The target is a peptidase C51 domain-containing protein from Methyloligella. Its site spans loops, strands and helices, and is rich in arginine.

Target sequence: MRVVFLALSLFMLTVQPSFADMPFGKKTANIGGFMKGAKAPWLKKATQDVGTNPTGWSRQWCGRYMRSVMPNPISSNRAIDWRHYGKGLNGPKVGAVAVMPHHVGIVQSFDANSVTLVSGNHSGSAGARKVGVGRYSRSRIVAYRWP

The starting design, a 94-residue minibinder: QEEKLDELDDEMWELQDEQDRLERLMIDDEEFVKAKSEFYDELFENYGYSSSSSSSSSYGVYFSSDEEYLEHSIRFIKDSIKFLKEFMEKQKQQ

Predicted complex (target, then binder):
Amino acid sequence: MRVVFLALSLFMLTVQPSFADMPFGKKTANIGGFMKGAKAPWLKKATQDVGTNPTGWSRQWCGRYMRSVMPNPISSNRAIDWRHYGKGLNGPKVGAVAVMPHHVGIVQSFDANSVTLVSGNHSGSAGARKVGVGRYSRSRIVAYRWP
Amino acid sequence: QEEKLDELDDEMWELQDEQDRLERLMIDDEEFVKAKSEFYDELFENYGYSSSSSSSSSYGVYFSSDEEYLEHSIRFIKDSIKFLKEFMEKQKQQ
């Protein structure tokens, strides 16, 4: 009886820490909001490119596109090679480069489970691919990089 | 050969569309997010994409040609799609 009630009490205690959200309301949101896009002019440029193909390439051009918008870009066109770009981050940040084994883009927004990227060679529409905006599971990201 | 690269590019195009489509259907499912994280941790390590200690040993993910890069990526995406389809089938049974 004590073990079962202690386990249930521990579970209820973990659920009850939702009360901690009240002390973090407005104050924690300021930090998140301040970091979003404030120092990332490449994100603004990428957003302006949505619906276009600035590279002139028809296939596998997401890494090539990143070279046209990011400062001090890598010399490779391969998406995975962007995992070495700039400085590493411990997680998503607006303006960060998000790298997958075969795709790469710039973080526009994120939540606990996903990241929304602006990226070249964006999938999901008929015809020629363009710079586009799409959601990806955070588990697909091998690295977040900052210039 | 240019003809083989075109075939690989076409396959990559189709696989990327399929992977992205399937994942977006399930992207907000908490069980999927947990299951996918465990799967991708193993898959990344197997394919040499681990970002921790394997970044210094990422030596094994060098590609001498675009053909090699595309073939490697295609295998990775196919394994990812297999997982996504298997996960979707299990959810239908619940």
């Amino acid at each position: 009886m004590r073990v079962v009630f202690l386990a249930l009490s521990l579970f209820m205690l973990t659920v009850q820490p939702s009360f901690a959200d009240m002390p973090f309301g407005k104050k924690t949101a300021n930090i998140g909001g301040f970091m979003k896009g404030a120092k990332a002019p490449w994100l603004k440029k990428a957003t302006q490119d949505v619906g276009t193909n600035p590279t002139g390439w028809s296939r596998q051009w997401c890494g090539r596109y990143m070279r046209s918008v990011m400062p001090n870009p890598i010399s490779s066109n391969r998406a995975i090679d962007w995992r070495h770009y700039g400085k590493g981050l411990n997680g998503p940040k607006v303006g960060a480069v998000a790298v997958m084994p075969h795709h790469v883009g710039i973080v526009q927004s994120f939540d606990a489970n996903s990241v929304t990227l602006v990226s070249g060679n964006h999938s999901g529409s008929a015809g020629a691919r363009k710079v586009g905006v799409g959601r990806y599971s955070r588990s697909r990201i091998v690295a977040y990089r900052w210039p | 050969q240019e003809e083989k690269l075109d075939e690989l590019d076409d396959e990559m195009w189709e696989l990327q569309d399929e992977q992205d489509r399937l994942e977006r259907l399930m992207i907000d499912d908490e069980e999927f997010v947990k299951a996918k994280s465990e799967f991708y941790d193993e898959l990344f390590e197997n394919y040499g994409y681990s970002s921790s200690s394997s970044s210094s040993s990422s030596y094994g993910v060098y590609f001498s040609s675009d053909e090699e890069y595309l073939e490697h990526s295609i295998r990775f995406i196919k394994d990812s799609i297999k997982f996504l389809k298997e996960f979707m089938e299990k959810q239908k049974q619940q």

Every structure here is computed, and every change in binding is a model's estimate rather than a measurement. Each step makes swaps in the binder and is compared with the parent, the best design so far.

Is Trp13Tyr with Ser73Phe deleterious to binding?

Prediction: Yes, deleterious. In the binder's first helix, Tyr13 keeps tryptophan's contacts with target Arg129 and adds a hydrogen bond to target Asn121. In the fourth helix, Phe73 presses on target Pro101 and His102, which serine only grazed, while binder Phe76 loses His102. Crowding may be responsible, and the parent stays.

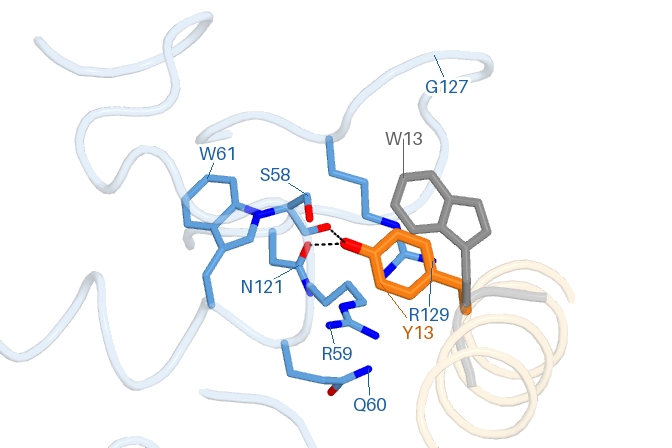
Trp13Tyr near target Arg59, Asn121 and Arg129, with the old side chain gray, the new one orange and target residues blue. These views use one predicted model apiece and draw its polar contacts as dashes; the text counts only contacts that most of the models share.

Do Trp13Asp, Glu23Tyr and Phe76Ile together favour binding or disfavour it?

Prediction: They strongly disfavour it, and the binder cannot be placed reliably. The swaps remove Trp13's ring from target Arg129, Glu23's salt bridge to target Arg140, and Phe76's ring from target Pro101 and His102. Any of these losses could matter.

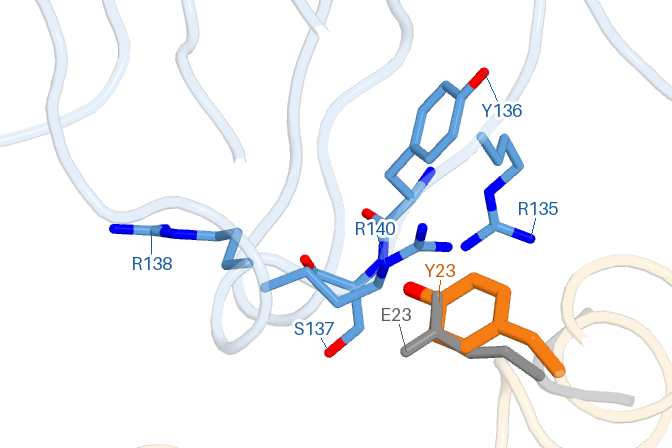
Glu23Tyr, overlaid on the parent's pose, near target Ser137 and Arg140.

How does binding shift, if at all, with Gln19Arg and Ser73Ala?

Prediction: It shifts upward. Arg19 gives up glutamine's hydrogen bonds to target His102 and Arg140 and lies against Arg140 despite their like charges, which hardly explains a gain. Ala73 settles on target His102, perhaps fitting where phenylalanine was too bulky, and binder Glu2 gains a salt bridge to target Arg59. Both swaps enter the parent.

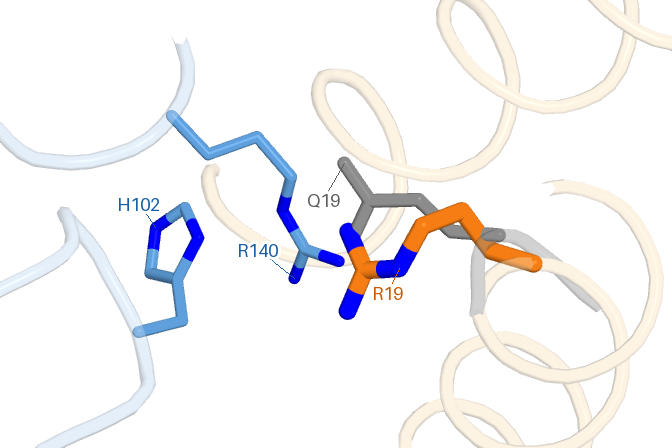
Gln19Arg beside target His102 and Arg140.

Say we put Glu2Trp and Asp9Ala into the binder. Gain, loss, or no real change?

Prediction: A large loss, with no dependable pose. In the parent, Glu2 pairs with target Arg59, while Asp9 pairs with target Arg129 and hydrogen-bonds to target Gln60. Stripping these acids from the first helix probably costs it its charge match with the site.

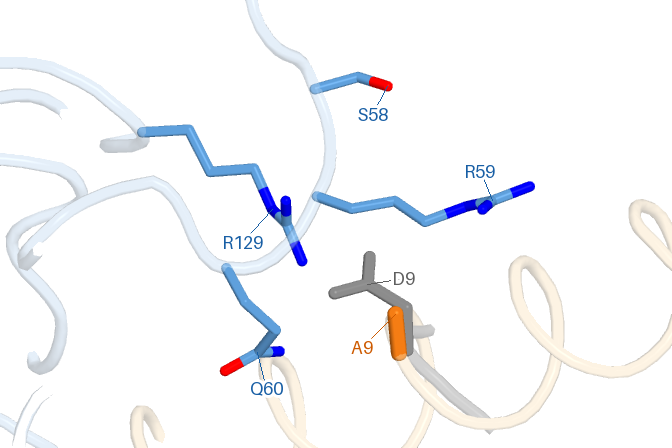
Asp9Ala, overlaid on the parent's pose, near target Arg59, Gln60 and Arg129.

Is the variant with Glu23Gln, Asp66Ile and Tyr69Gln expected to bind more strongly?

Prediction: No, far more weakly, and its placement is uncertain. Glu23 and Asp66 formed salt bridges to target Arg140 and Arg78 respectively, which uncharged replacements cannot make. Tyr69's ring, which rested on target Arg78 and His102, is gone too.

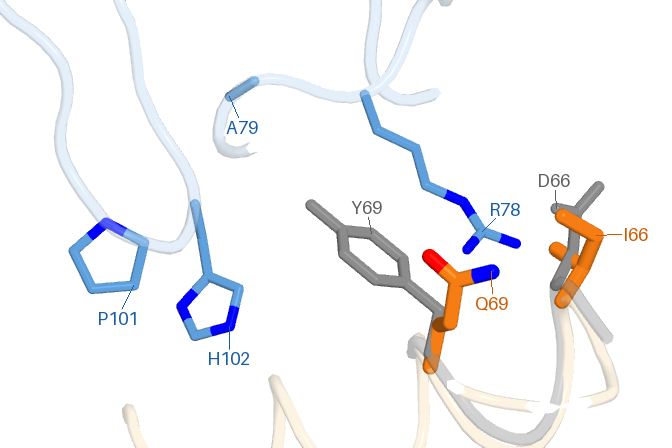
Tyr69Gln and Asp66Ile, overlaid on the parent's pose, near target Arg78 and His102.

A basic question: what do Val33Asn, Ser53Gly and Leu70Tyr do to affinity?

Prediction: They reduce it sharply, leaving the pose unresolved. Val33 in the second helix touched target Asn113, Leu70 only brushed target Gln60, and loop residue Ser53 had no lasting contact. Such light contacts do not explain so large a drop.

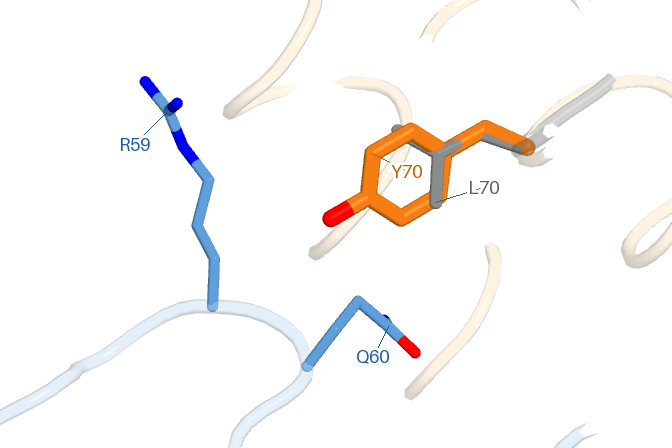
Leu70Tyr, overlaid on the parent's pose, near target Arg59 and Gln60.

Is the combination of Asp17Tyr, Glu23Asn and Tyr49Ile deleterious?

Prediction: Yes, severely, and no trustworthy complex emerges. Asp17 hydrogen-bonded to the backbone of target Gly124, and loop residue Tyr49 lay on target Ile80 and Pro101 while bonding to His102. Glu23's charge is removed again, making its bridge to target Arg140 a recurring suspect, though it never changes alone.

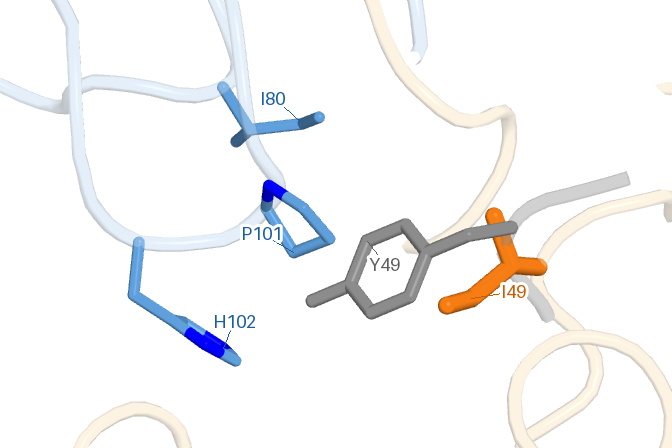
Tyr49Ile, overlaid on the parent's pose, near target Ile80, Pro101 and His102.

Do Met12Phe, Arg24Tyr and Phe44Trp favour binding or disfavour it?

Prediction: They disfavour it heavily. Phe12 keeps methionine's contacts with target Gln60 and His102. Tyr24 merely leans on target Arg135, losing arginine's hydrogen bonds to target Ser123, Arg135 and Tyr136. The larger Trp44 leaves target Pro101 for Ser139 and Ile141. The added bulk at 24 or 44 may fit poorly.

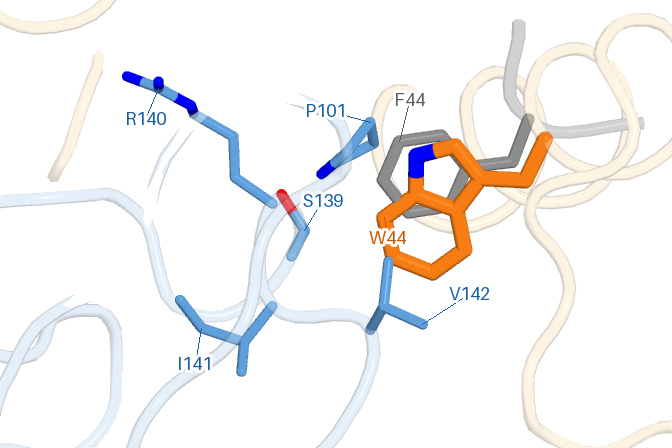
Phe44Trp among target Pro101, Ser139, Arg140, Ile141 and Val142.

Could you tell me how binding shifts with Leu5Tyr, Ile27Ser and Phe76Met?

Prediction: It shifts far downward, with no convincing placement. Leu5 rested on target Arg59, Ile27 on target Ser114, Arg135 and Tyr136, and Phe76 on target Pro101 and His102. Little serine is unlikely to cover what isoleucine did, but all these nonpolar contacts change at once.

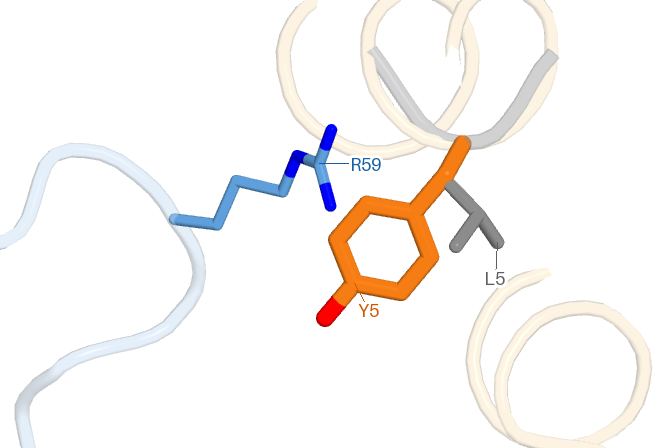
Leu5Tyr, overlaid on the parent's pose, beside target Arg59.

Suppose we introduce Trp13Phe, Lys36Tyr and Leu70Tyr. Gain, loss, or no real change?

Prediction: Gain. Phe13 keeps tryptophan's contacts with target His122, Ser123 and Arg129, trading Asn121 for Ala128. Tyr36 gives up a hydrogen bond to target Ser137 but lies against both it and Arg140, plausibly helped by removing a positive charge there. Tyr70 makes fuller contact with target Gln60, so it is acceptable in this company. All three swaps enter the parent and share the credit.

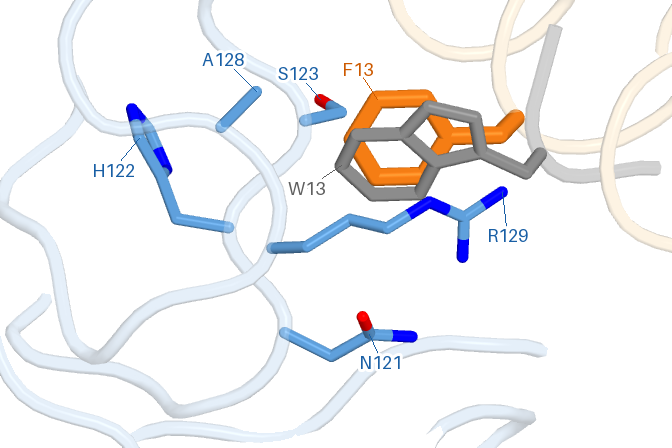
Trp13Phe among target His122, Ser123, Ala128 and Arg129.

Should Met12Phe, Asp17Gln and Glu42Lys make the binder hold on more strongly?

Prediction: No, it appears comparable, so the parent stays. Phe12 again matches methionine's contacts, suggesting it was not the main trouble earlier. Gln17 still touches target Ser123 and adds a hydrogen bond to its backbone, while position 42 stays clear of the target.

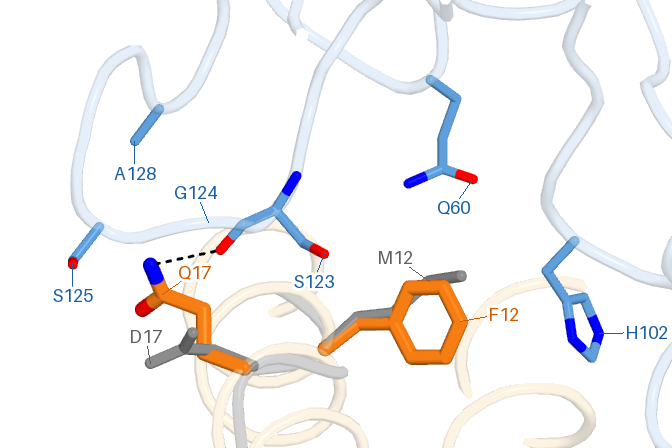
Asp17Gln and Met12Phe, with the parent overlaid on the new pose, near target Gln60, His102 and Ser123.

What do Glu2Gln and Arg19Tyr do to affinity?

Prediction: They reduce it. Gln2 replaces the salt bridge to target Arg59 with hydrogen bonds. Tyr19 stays against target Arg140, hydrogen-bonding to it and removing the like-charge pairing. That looks helpful, so the lost charge at position 2 may be the cost, although the swaps are not separated.

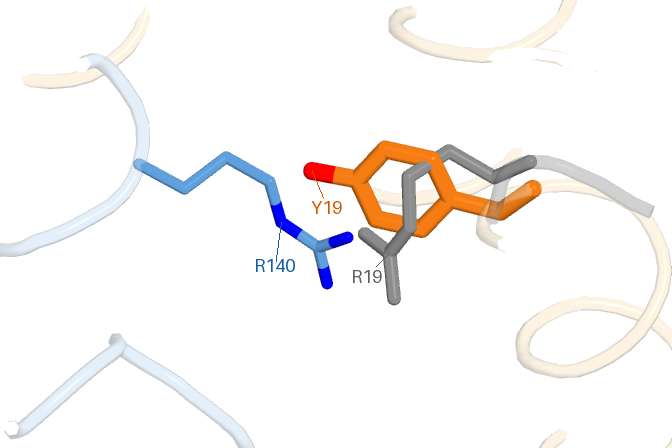
Arg19Tyr beside target Arg140.

Are Asp6Asn, Val33Asn and Ser37Arg deleterious to binding?

Prediction: No, together they are neutral. Asn6 turns a salt bridge with target Arg59 into a hydrogen bond, and Asn33 touches target Asn113 as valine did. Arg37's backbone bonds to target Ser139, which serine only skimmed. None is kept.

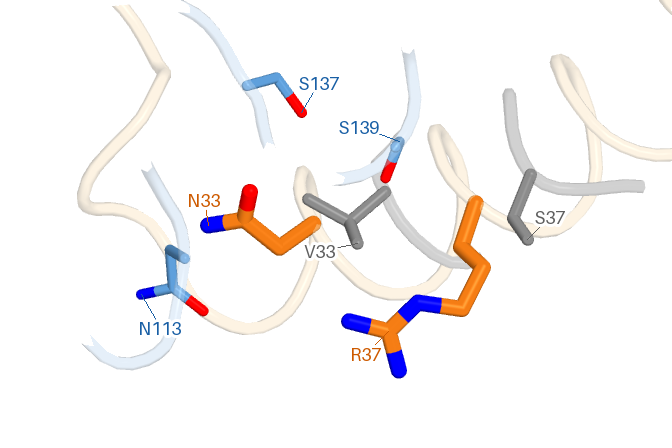
Val33Asn and Ser37Arg near target Asn113, Ser137 and Ser139.

Does Val33Asn with Ser54Gly favour binding or disfavour it?

Prediction: Neither, it seems. Asn33 now adds a hydrogen bond to its contact with target Asn113, and loop position 54 has no steady partner before or after. Position 33 apparently accepts either side chain, so asparagine alone is unlikely to explain the earlier drop.

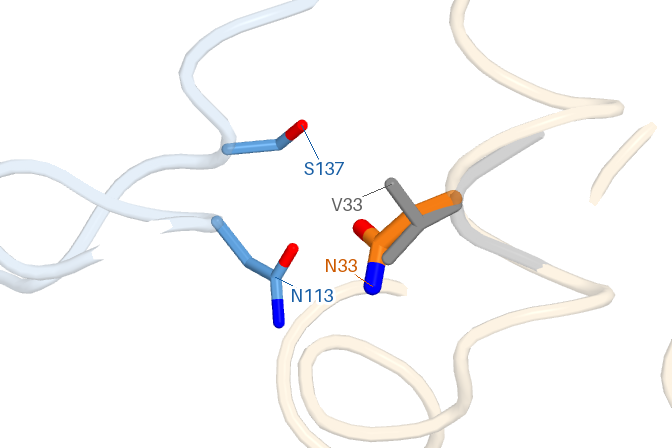
Val33Asn near target Asn113 and Ser137.

Which way, if any, does binding shift with Asp20Met, Phe63Ile and Tyr69Phe?

Prediction: Steeply downward, and the pose becomes doubtful. Asp20 bonded to target Ser123 and paired with target Arg140, whereas Phe63 scarcely reached target Arg78. Phe69 retains a ring but lacks the hydroxyl available for Tyr69's bond to target Gln60. Lost polar contacts are a plausible cause.

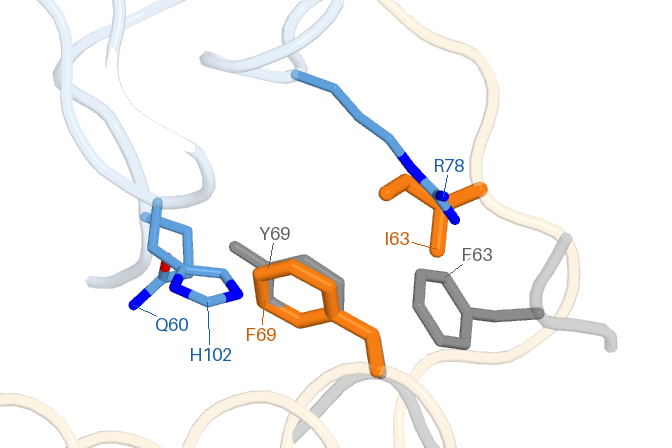
Tyr69Phe and Phe63Ile, overlaid on the parent's pose, near target Gln60, Arg78 and His102.

Say we make Asp17Glu, Asp20His and Tyr62Ser. Gain, loss, or no real change?

Prediction: No real change. Glu17 stays on target Ser123, and position 62 remains out of contact. His20 exchanges aspartate's bonds to target Ser123 and Arg140 for a bond to the backbone of target Arg135 and contact with Tyr136. The salt bridge at 20 thus seems replaceable, at least here.

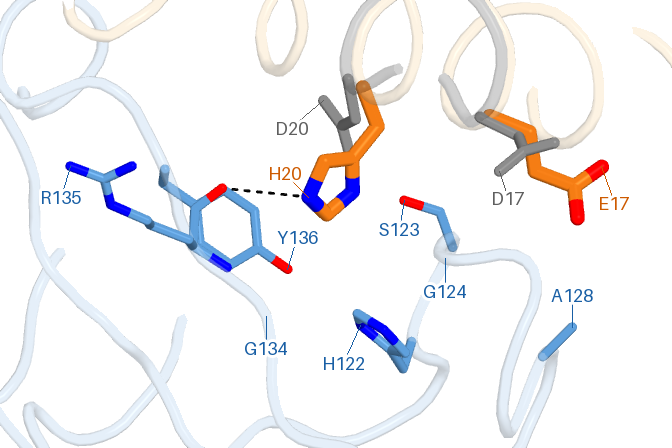
Asp20His and Asp17Glu near target Ser123, Arg135 and Tyr136.

Is the variant with Asp10Asn, Arg21Phe and Arg24Gln expected to bind more strongly?

Prediction: No, it appears comparable. Asn10 holds target Arg129 by a hydrogen bond instead of a salt bridge, and position 21 engages nothing steadily. Gln24 preserves arginine's bond to the backbone of target Arg135, which tyrosine lost, so a flexible hydrogen-bond donor may suffice.

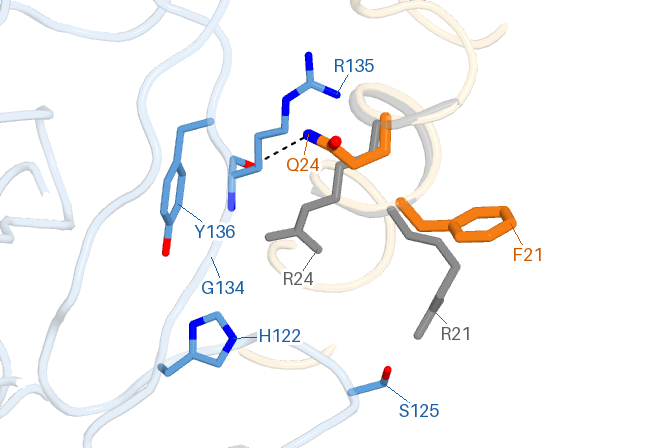
Arg24Gln and Arg21Phe near target Gly134, Arg135 and Tyr136.

What do Gln1Asn and Ser58Gly do to affinity?

Prediction: They leave it alone. Neither the binder's first residue nor position 58, in its third helix, has a lasting target contact before or after, so the parent stands.

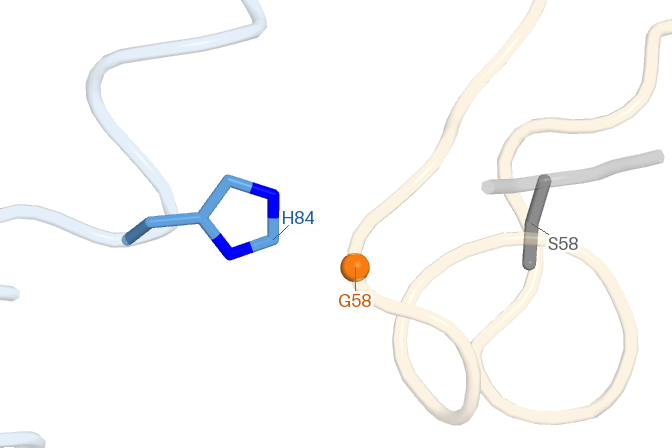
Ser58Gly, with the parent overlaid on the new pose, and target His84.

The best design overall carries Trp13Phe, Gln19Arg, Lys36Tyr, Leu70Tyr and Ser73Ala. It is predicted to bind far better than the starting design, with a confidently modelled interface.

Final sequence: QEEKLDELDDEMFELQDERDRLERLMIDDEEFVKAYSEFYDELFENYGYSSSSSSSSSYGVYFSSDEEYYEHAIRFIKDSIKFLKEFMEKQKQQ

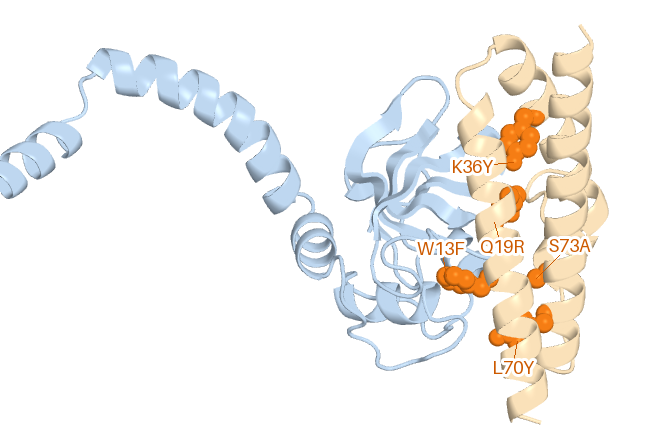
The final complex, with the target pale blue, the binder pale orange and side chains that differ from the start as orange spheres.

So what does this target want? With swaps always grouped, each position's role is an inference, but the predictions favour an acidic first helix facing the target's arginines: Glu2 toward Arg59, Asp9 toward Arg129, and Glu23 toward Arg140. Binder positions 6, 10, 17, 20 and 24 tolerate certain other polar side chains.

They also favour well-sized packing groups. Binder Phe13 lies on target Arg129 and the His122 loop, Ile27 on target Tyr136, and Tyr36, Tyr40 and Phe44 around target Arg140. That arginine also has binder Arg19 beside it, a pairing that charge alone would not suggest. Binder Tyr49, Phe76 and a small Ala73 cover the target's Pro101 and His102 patch, while Tyr69 and Tyr70 meet target Gln60.

The predictions weigh against removing the charge at binder positions 2, 9 or 23, replacing Tyr69 or Phe76, shrinking Ile27, or forcing larger rings into positions 24, 44 and 73.